Target: flagellar protein FliT from Methylococcales, possibly a single domain of it: MTNKITDLQQLIALSRQMLEKAESESWDELFVLEEQRRALIGLFFSEPVQQQYAEDVSVGIQSIMTIDRKLMELGLRKKLELEQTLHQIDQGKKAVKAYTD

Starting antibody Fv, with VH and VL each numbered sequentially: VH: EVQLQESGPSLVKPSQTLSLTCSVTGDSLLLFIASWIRKFPGNKLEYMGYIFSDGYTKYHPSLKSRISITRDTSKNQHYLQLSSVTTEDTATYYCANFDGDYWGEGTLVTVSA VL: DIVLTQSPATLSVTPGDSVSLSCRASQSISTALHWYQQKSHESPRLLIKYATERLSGIPSRFSGSGSGTDFTLSINSVETEDFGMYFCQQVFKSPETFGGGTKLEIK

Backbone model:
């Protein structure tokens, strides 16, 4: 039986690595880490959390949620940047089409 | 409920090392991400750095050569060491969690000959 | 480092007035901005997370708005316990810098 506290520390460490990759804009590496974390989360919650660990698990989940919130904000910035670039491309395509008529 | 309390000397001489302790009660320290922040005279706040549950640290670049943040999980304590202090390091020092919703009471450290 | 510029530096008001405090970031930080209150001889108290999310136990007269580079903390009908310093903090990128603060004082 795996130690829930040790497993939770591994999830937090992986979440920290994801944050480092997001902050450096290493999005491909972030995607790989996200898949690894998803698998570990599935294993962690495949068994019920015993009441004796509930408080520690709650604190650990809060730490992960804090990191995930920072990840979401960084990803939102990148999404907005991409949307503005696509808008500029679309405006340029409209201008070119007007000349060919 | 998480509670934090800073402790350490209130007076440090220039060129010495400032050493502070943050004692944490309530939730498990093993899963807690801890931060150190200081407030200078004149109300300027500076985020000094933090330590993750896996021991990884991240420091403000201007402090990187002088700062060390460590933890002792068996005592529910985090530690700040700032070497080679000058009078410009006079400040109120706080420990806090990563989210910023739990802060210690703060401790004033004066660096003076 | 991301610089946060708070304005005004001092805001003198009468209890019952409604006020707005500004925080401007030197680059876009999305919604990753926190607001703190610090009264004399107290530790900072987190009021608003992520531009708009008021913490449990914070009175509803406090609200936050903004995204990108321009952020506002609003206090509807200031009460006597609200006087003190207000700081913004960006939590977008290390180091998580603070603004210079706005002092809210009684007129």
């Amino acid at each position: 039986m795996t130690n829930k506290i040790t497993d939770l520390q591994q999830l937090i460490a992986l979440s920290r690595q994801m944050l480092e990759k997001a902050e450096s804009e290493s999005w491909d590496e972030l995607f790989v880490l996200e898949e690894q974390r998803r698998a570990l989360i599935g294993l962690f919650f495949s068994e019920p959390v015993q009441q004796q660990y509930a408080e520690d698990v709650s604190v650990g989940i809060q730490s992960i949620m804090t990191i995930d919130r920072k990840l979401m904000e960084l990803g939102l910035r990148k999404k907005l940047e991409l949307e503005q670039t696509l808008h500029q491309i679309d405006q340029g395509k409209k201008a070119v089409k007007a000349y060919t008529d | 409920e998480v509670q934090l309390q800073e402790s350490g000397p209130s007076l440090v001489k220039p060129s010495q090392t400032l050493s502070l302790t943050c004692s944490v009660t309530g939730d498990s320290l093993l899963l807690f991400i801890a931060s150190w922040i200081r407030k200078f005279p004149g109300n300027k706040l500076e985020y000094m750095g933090y330590i993750f549950s896996d021991g990884y640290t991240k420091y403000h670049p201007s402090l990187k050569s002088r700062i060390s943040i460590t933890r002792d999980t068996s005592k529910n304590q985090h530690y700040l060491q700032l070497s080679s202090v000058t009078t410009e390091d006079t400040a109120t020092y706080y420990c806090a969690n990563f989210d910023g919703d739990y802060w210690g009471e703060g401790t004033l450290v004066t660096v003076s000959a | 480092d991301i610089v946060l510029t708070q304005s005004p530096a001092t805001l003198s008001v009468t209890p019952g007035d409604s006020v707005s405090l500004s925080c401007r970031a030197s680059q876009s930080i999305s919604t990753a901005l926190h607001w703190y209150q610090q009264k004399s001889h107290e530790s900072p108290r987190l009021l608003i997370k992520y531009a708009t999310e008021r913490l449990s136990g914070i009175p509803s007269r406090f609200s936050g708005s903004g995204s990108g580079t321009d952020f506002t903390l609003s206090i509807n009908s200031v009460e006597t316990e609200d006087f003190g310093m207000y700081f913004c903090q960006q939590v977008f990128k290390s180091p998580e810098t603070f603004g210079g603060g706005t002092k809210l004082e009684i007129k």

Every structure and binding outcome here was predicted by computation, and nothing was measured.

## Round 1: VH F52E

In the starting design, which served as the first template, VH F52 in CDR-H2 packed against target R16 and I67. The predicted effect of F52E on binding was positive, and the variant became the template.

The glutamate lost I67 but kept the packing against R16 and added a salt bridge to it. CDR-H1 also shifted, with VH L29 gaining a backbone hydrogen bond to target D56 and VH L30 reaching target Y53. Either the charge pairing or the resettled loop could explain the gain.

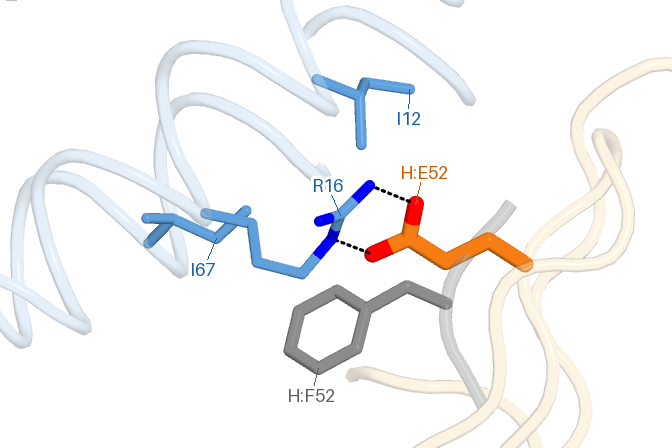
VH F52E beside target I12, R16 and I67, with the old side chain gray, the new one orange and the target's residues blue. Only one of the repeated predictions is pictured each time, with dashes for its possible hydrogen bonds; the description keeps to bonds found in a majority of the models.

## Round 2: VL Y50F

VL Y50 in CDR-L2 lay against target R69 and E73. The bottom line on Y50F was improved predicted binding, so it joined the template.

Phenylalanine kept the same packing, while a backbone hydrogen bond from VL V91 to target K70 disappeared. The tyrosine had made no hydrogen bond to the target, so its hydroxyl was probably dispensable, but the contacts did not explain the improvement.

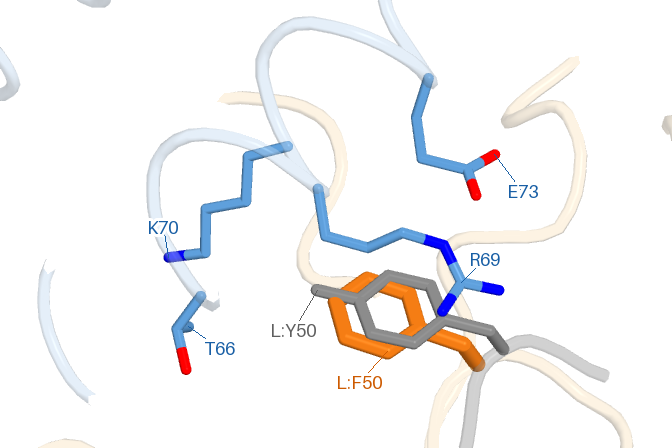
VL Y50F with target T66, R69, K70 and E73.

## Round 3: VH L30F

VH L30 in CDR-H1 packed against target I5, Y53 and D56, and its backbone hydrogen-bonded to D56. In the modelling, L30F appeared to compromise binding severely and was dropped.

The variant could not be placed reliably on the target. A rigid aromatic ring may have been too bulky for the space that leucine filled.

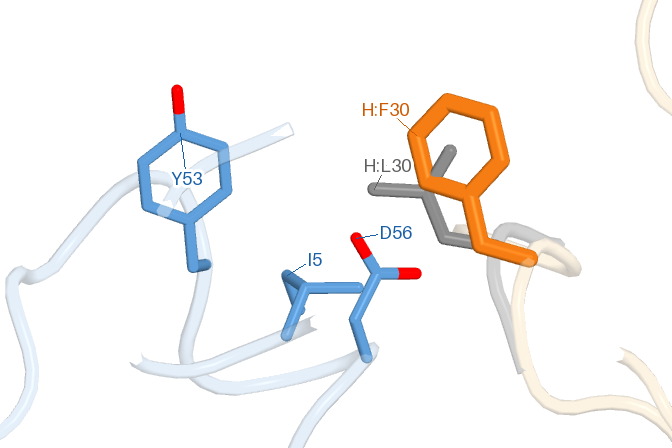
VH L30F with target I5, Y53 and D56.

## Round 4: VH L29T

The neighbouring VH L29 met the target through a backbone hydrogen bond to D56. The L29T variant's predicted binding fell far short of the template's, and it was set aside.

Threonine only grazed D56. VH L30 also lost its hydrogen bond and its packing on target I5 and Y53, despite new contacts from VH S28 and F32. The leucine side chain probably supported the loop's shape, which a shorter, beta-branched residue could not maintain.

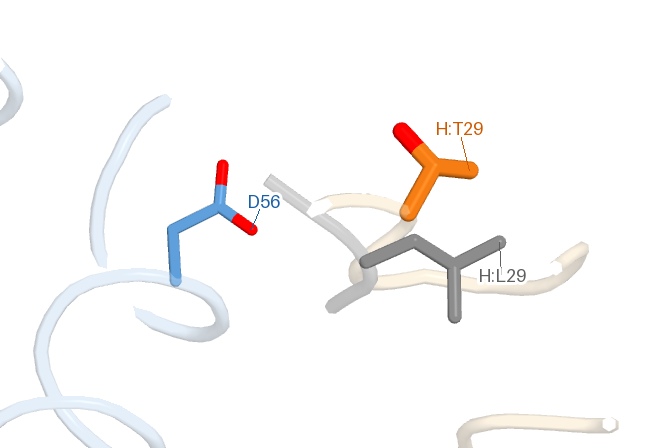
VH L29T with target D56.

## Round 5: VL F92M/S94T

In CDR-L3, VL F92 rested on target E73 and L74, while VL S94 just brushed target E23. The predicted effect of F92M/S94T on binding was negative, and neither change was kept.

Methionine retained the phenylalanine's partners, and threonine made no stable contact. VL S30 stopped packing on target E73, while VH D54 gained a salt bridge to target R16. These shifts offered no clear explanation, and the loss could not be assigned to either change.

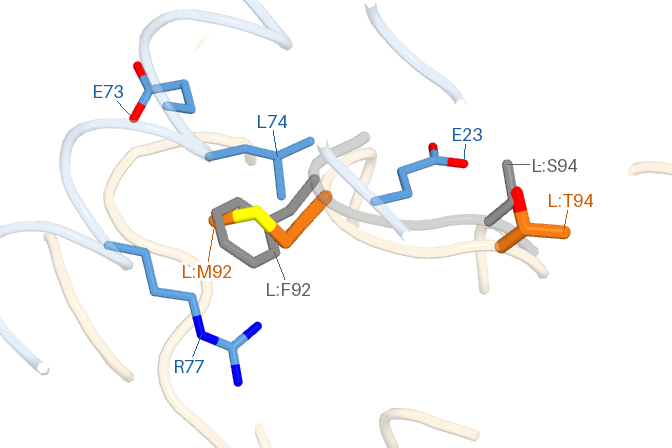
VL F92M/S94T with target E23, E73, L74 and R77.

## Round 6: VH I33T with VL F92R

VH I33 in CDR-H1 lightly touched target I12 and S63, and VL F92 packed on target E73 and L74. Together, I33T and F92R came down to much poorer predicted binding, so the template stood.

Threonine had no lasting target contact, and VH F98 came away from target S63. Arginine kept L74 but lost E73, forming no salt bridge despite the opposite charge. Both changes made a hydrophobic position polar, and either may have done the damage.

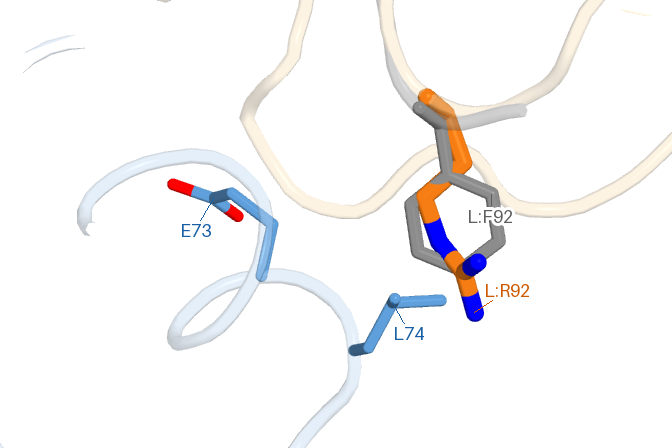
VL F92R with target E73 and L74.

## Round 7: VH E52G

VH E52 packed against target R16 and formed a salt bridge with it. According to the predictions, E52G appeared to weaken binding greatly, and the glutamate stayed.

No dependable binding arrangement emerged. Both phenylalanine and glutamate had offered R16 a side chain to lie against, so removing that support, and perhaps loosening CDR-H2, was the likely cause.

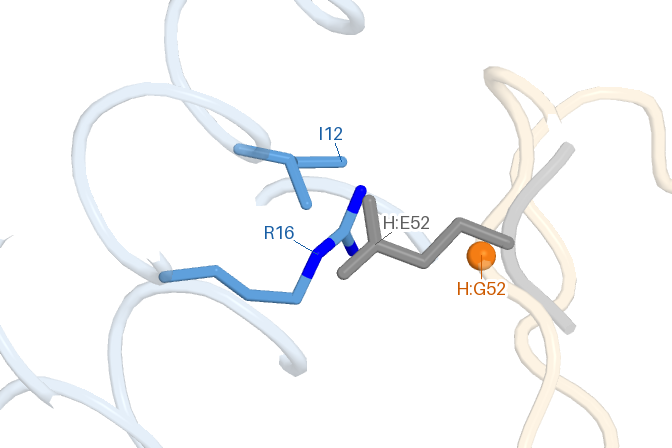
VH E52G with target I12 and R16.

## Round 8: VL E96D

VL E96 in CDR-L3 formed a salt bridge with target K70. The E96D variant's predicted binding paralleled the template's, and the change was not adopted.

Aspartate, shorter by a methylene, hardly reached K70. Meanwhile VL V91 packed on K70 and VL F92 on target R77. Either this packing compensated or the salt bridge had contributed little.

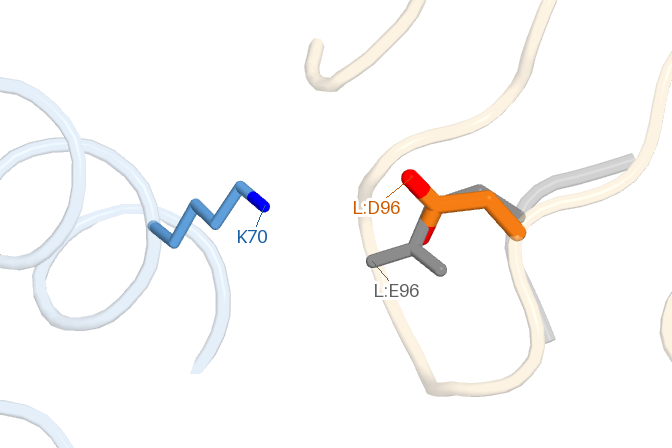
VL E96D with target K70.

## Round 9: VH E52F/G100Y

VH E52 still held its salt bridge and packing with target R16, while VH G100 in CDR-H3 had no consistent target contact. The computed effect of E52F/G100Y on binding was positive, and both changes entered the template.

The restored phenylalanine packed on target I12 and R16, and VH L31 regained contact with I12. Y100 made no stable contact, so any contribution was presumably indirect, perhaps through the shape of CDR-H3. Neither change could be credited alone, particularly since glutamate had beaten phenylalanine in round 1. The salt bridge at position 52 was evidently not essential.

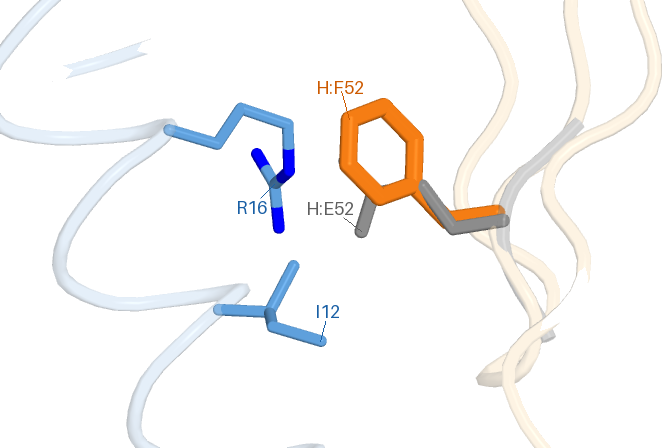
VH E52F with target I12 and R16.

## Round 10: VH I33A with VL S94D

VH I33 made only glancing contact with target S63, as did VL S94 with target E23. The bottom line on I33A with S94D was far poorer predicted binding, and both were discarded.

Alanine had no stable target contact, and aspartate put a negative charge near E23. VH L31 lost target I5 and G60, and VH S53 lost its hydrogen bond to target Q9, although some contacts formed elsewhere. Charge repulsion, weaker support for CDR-H1, or both could have been responsible.

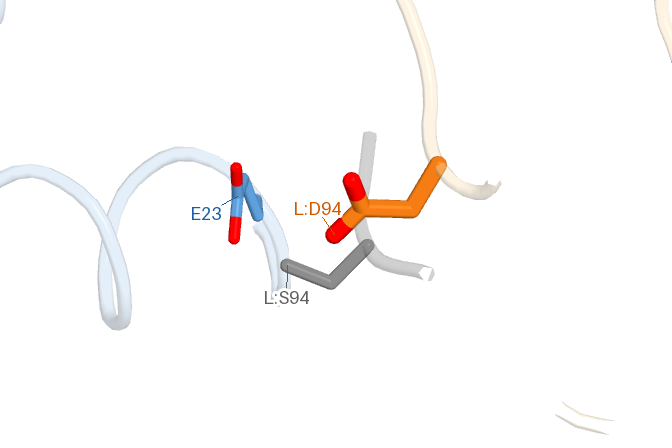
VL S94D with target E23.

## Round 11: VH D54R

VH D54 in CDR-H2 sat at the edge of contact with target Q9, A13 and R16. In the calculations, D54R appeared to compromise binding badly, leaving the template unchanged.

The variant had no convincing placement on the target. Aspartate had paired with R16 in some earlier designs, so a long, positive side chain here probably brought repulsion or crowding.

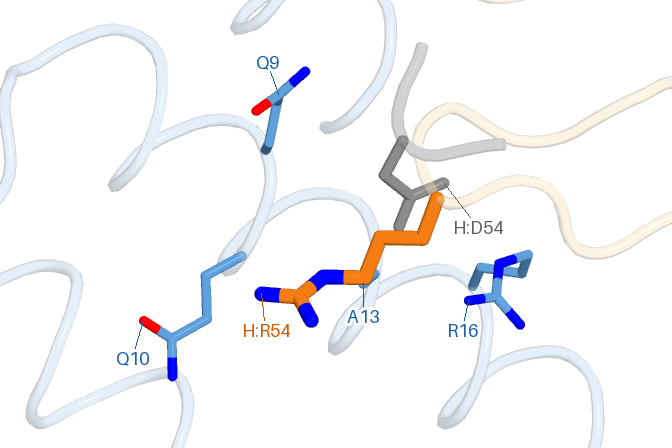
VH D54R, with the variant laid onto the earlier design's pose, near target Q9, Q10, A13 and R16.

## Round 12: VH L29V/L31G

VH L29 made its backbone hydrogen bond to target D56, and VH L31 nestled among target I5, L8, Q9, I12 and G60. The L29V/L31G variant was predicted to underperform the template by a wide margin and was not carried forward.

Valine scarcely touched D56, and glycine kept none of L31's packing. The hydrogen bonds from VH L30 and S53 also vanished, though CDR-H2 and CDR-H3 gained some packing. Emptying a largely hydrophobic site was a plausible cause, but valine was beta-branched like the threonine in round 4 and may have contributed too.

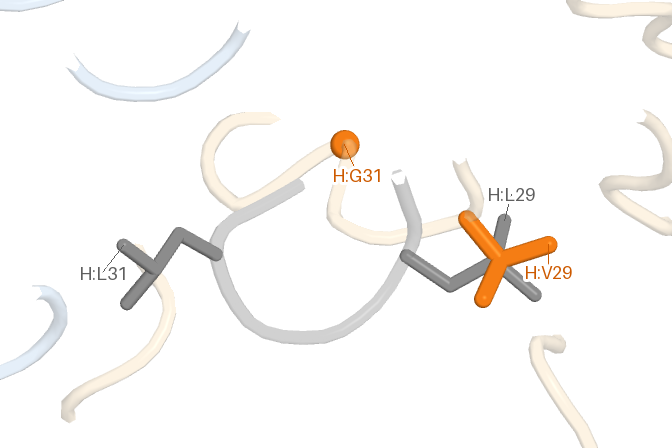
VH L29V/L31G, with the old binder laid onto the new pose and no target residue close enough to be drawn.

## Round 13: VL F92L

VL F92 lay against target E73 and L74. The predicted effect of F92L on binding was neutral, and the template retained phenylalanine.

Leucine covered the same residues and also reached target R77. Hydrophobic bulk seemed sufficient here without an aromatic ring, although the methionine result, confounded by S94T, left open whether any hydrophobic residue would do.

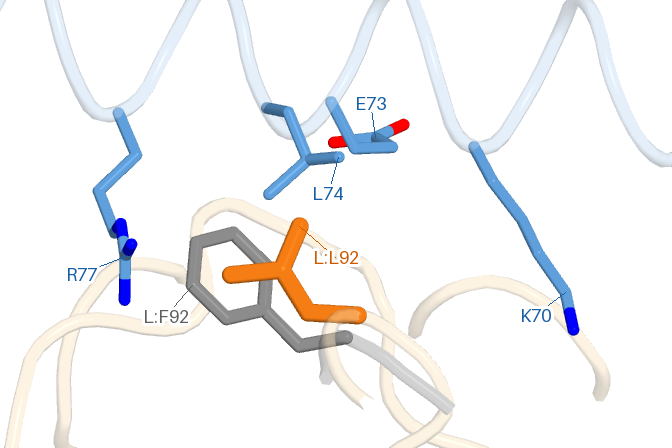
VL F92L with target K70, E73, L74 and R77.

## Round 14: VH L31W

VH L31 occupied the site formed by target I5, L8, Q9, I12 and G60. The verdict on L31W was much poorer predicted binding, so leucine remained.

Tryptophan kept those partners, added target D56 and V59, and hydrogen-bonded to the D56 backbone. However, VH L29 and L30 lost their backbone hydrogen bonds to D56, and VH S53 lost its bond to Q9. The large ring probably displaced the loop, costing more than its extra contacts returned.

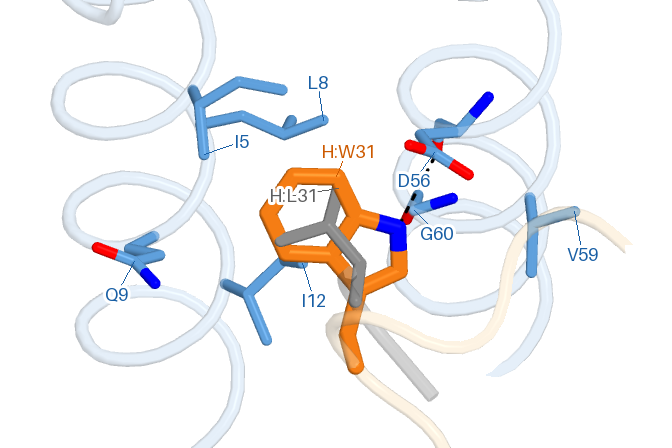
VH L31W with target I5, L8, Q9, I12, D56, V59 and G60.

## Round 15: VH L30T

VH L30 packed on target I5, Y53 and D56, with a backbone hydrogen bond to D56. As modelled, L30T appeared to reduce binding sharply and was not kept.

Threonine held on to I5 alone. The hydrogen bonds from VH L29 and S53 were also lost, while VH L31 and Y56 gained some packing. Taken with L30F, this suggested that the site needed leucine's size and shape, with threonine too small and polar and phenylalanine too large.

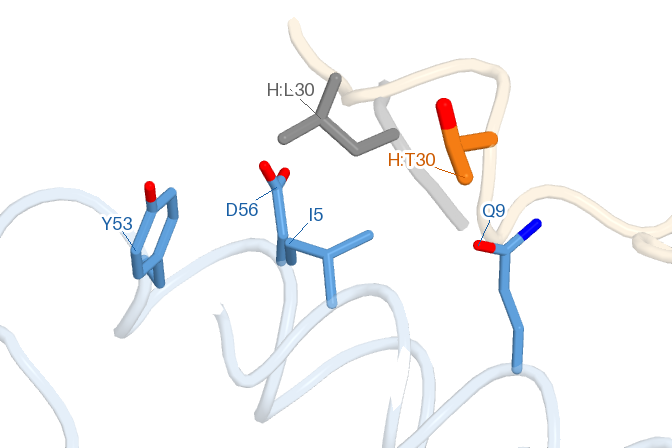
VH L30T with target I5, Q9, Y53 and D56.

## The resulting design

The best design came from round 9: VH: EVQLQESGPSLVKPSQTLSLTCSVTGDSLLLFIASWIRKFPGNKLEYMGYIFSDGYTKYHPSLKSRISITRDTSKNQHYLQLSSVTTEDTATYYCANFDYDYWGEGTLVTVSA VL: DIVLTQSPATLSVTPGDSVSLSCRASQSISTALHWYQQKSHESPRLLIKFATERLSGIPSRFSGSGSGTDFTLSINSVETEDFGMYFCQQVFKSPETFGGGTKLEIK

It differed from the start only by VL Y50F and VH G100Y, since VH position 52 had returned to phenylalanine. Its predicted binding was far better than the starting design's, and its interface was modelled with confidence.

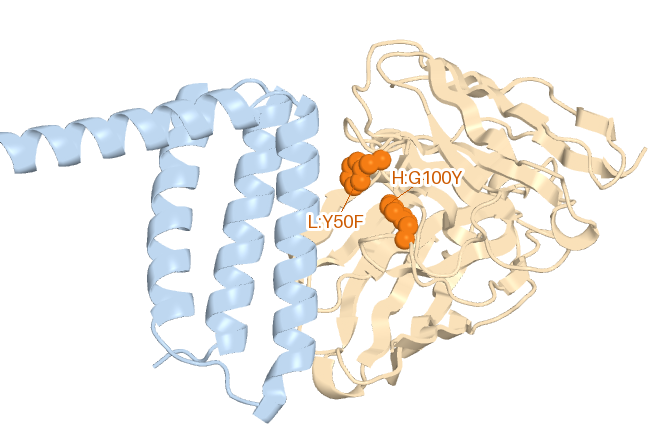
The whole final complex, with the target pale blue, the binder pale orange and the side chains that differ from the start as orange spheres.

## What FliT wants from a binder

The predictions favored leucines at VH 29, 30 and 31. L29 and L30 presented their backbone to target D56, L30 packed on target I5 and Y53, and L31 filled the site around target L8 and I12. Every variant that altered these leucines fared far worse, including one that added contacts.

Near target R16, the predictions favored a substantial side chain at VH 52, either glutamate or phenylalanine, with the latter preferred when accompanied by VH Y100. Around target R69, E73 and L74, they favored phenylalanine at VL 50 and phenylalanine or leucine at VL 92. Either acid served at VL 96, near target K70.

Other contacts were never tested directly. VH S53, Y56 and D99 hydrogen-bonded to target Q9, E20 and T66 respectively, and VH F98 packed on target S63, T66 and I67. VL S30 and T31 hydrogen-bonded to target E73, and VL E53 paired with target R69.

The predictions argued against glycine at VH 52 and arginine at VH 54. Smaller residues at VH 33, arginine at VL 92 and aspartate at VL 94 also looked risky, though each was tried only alongside another change.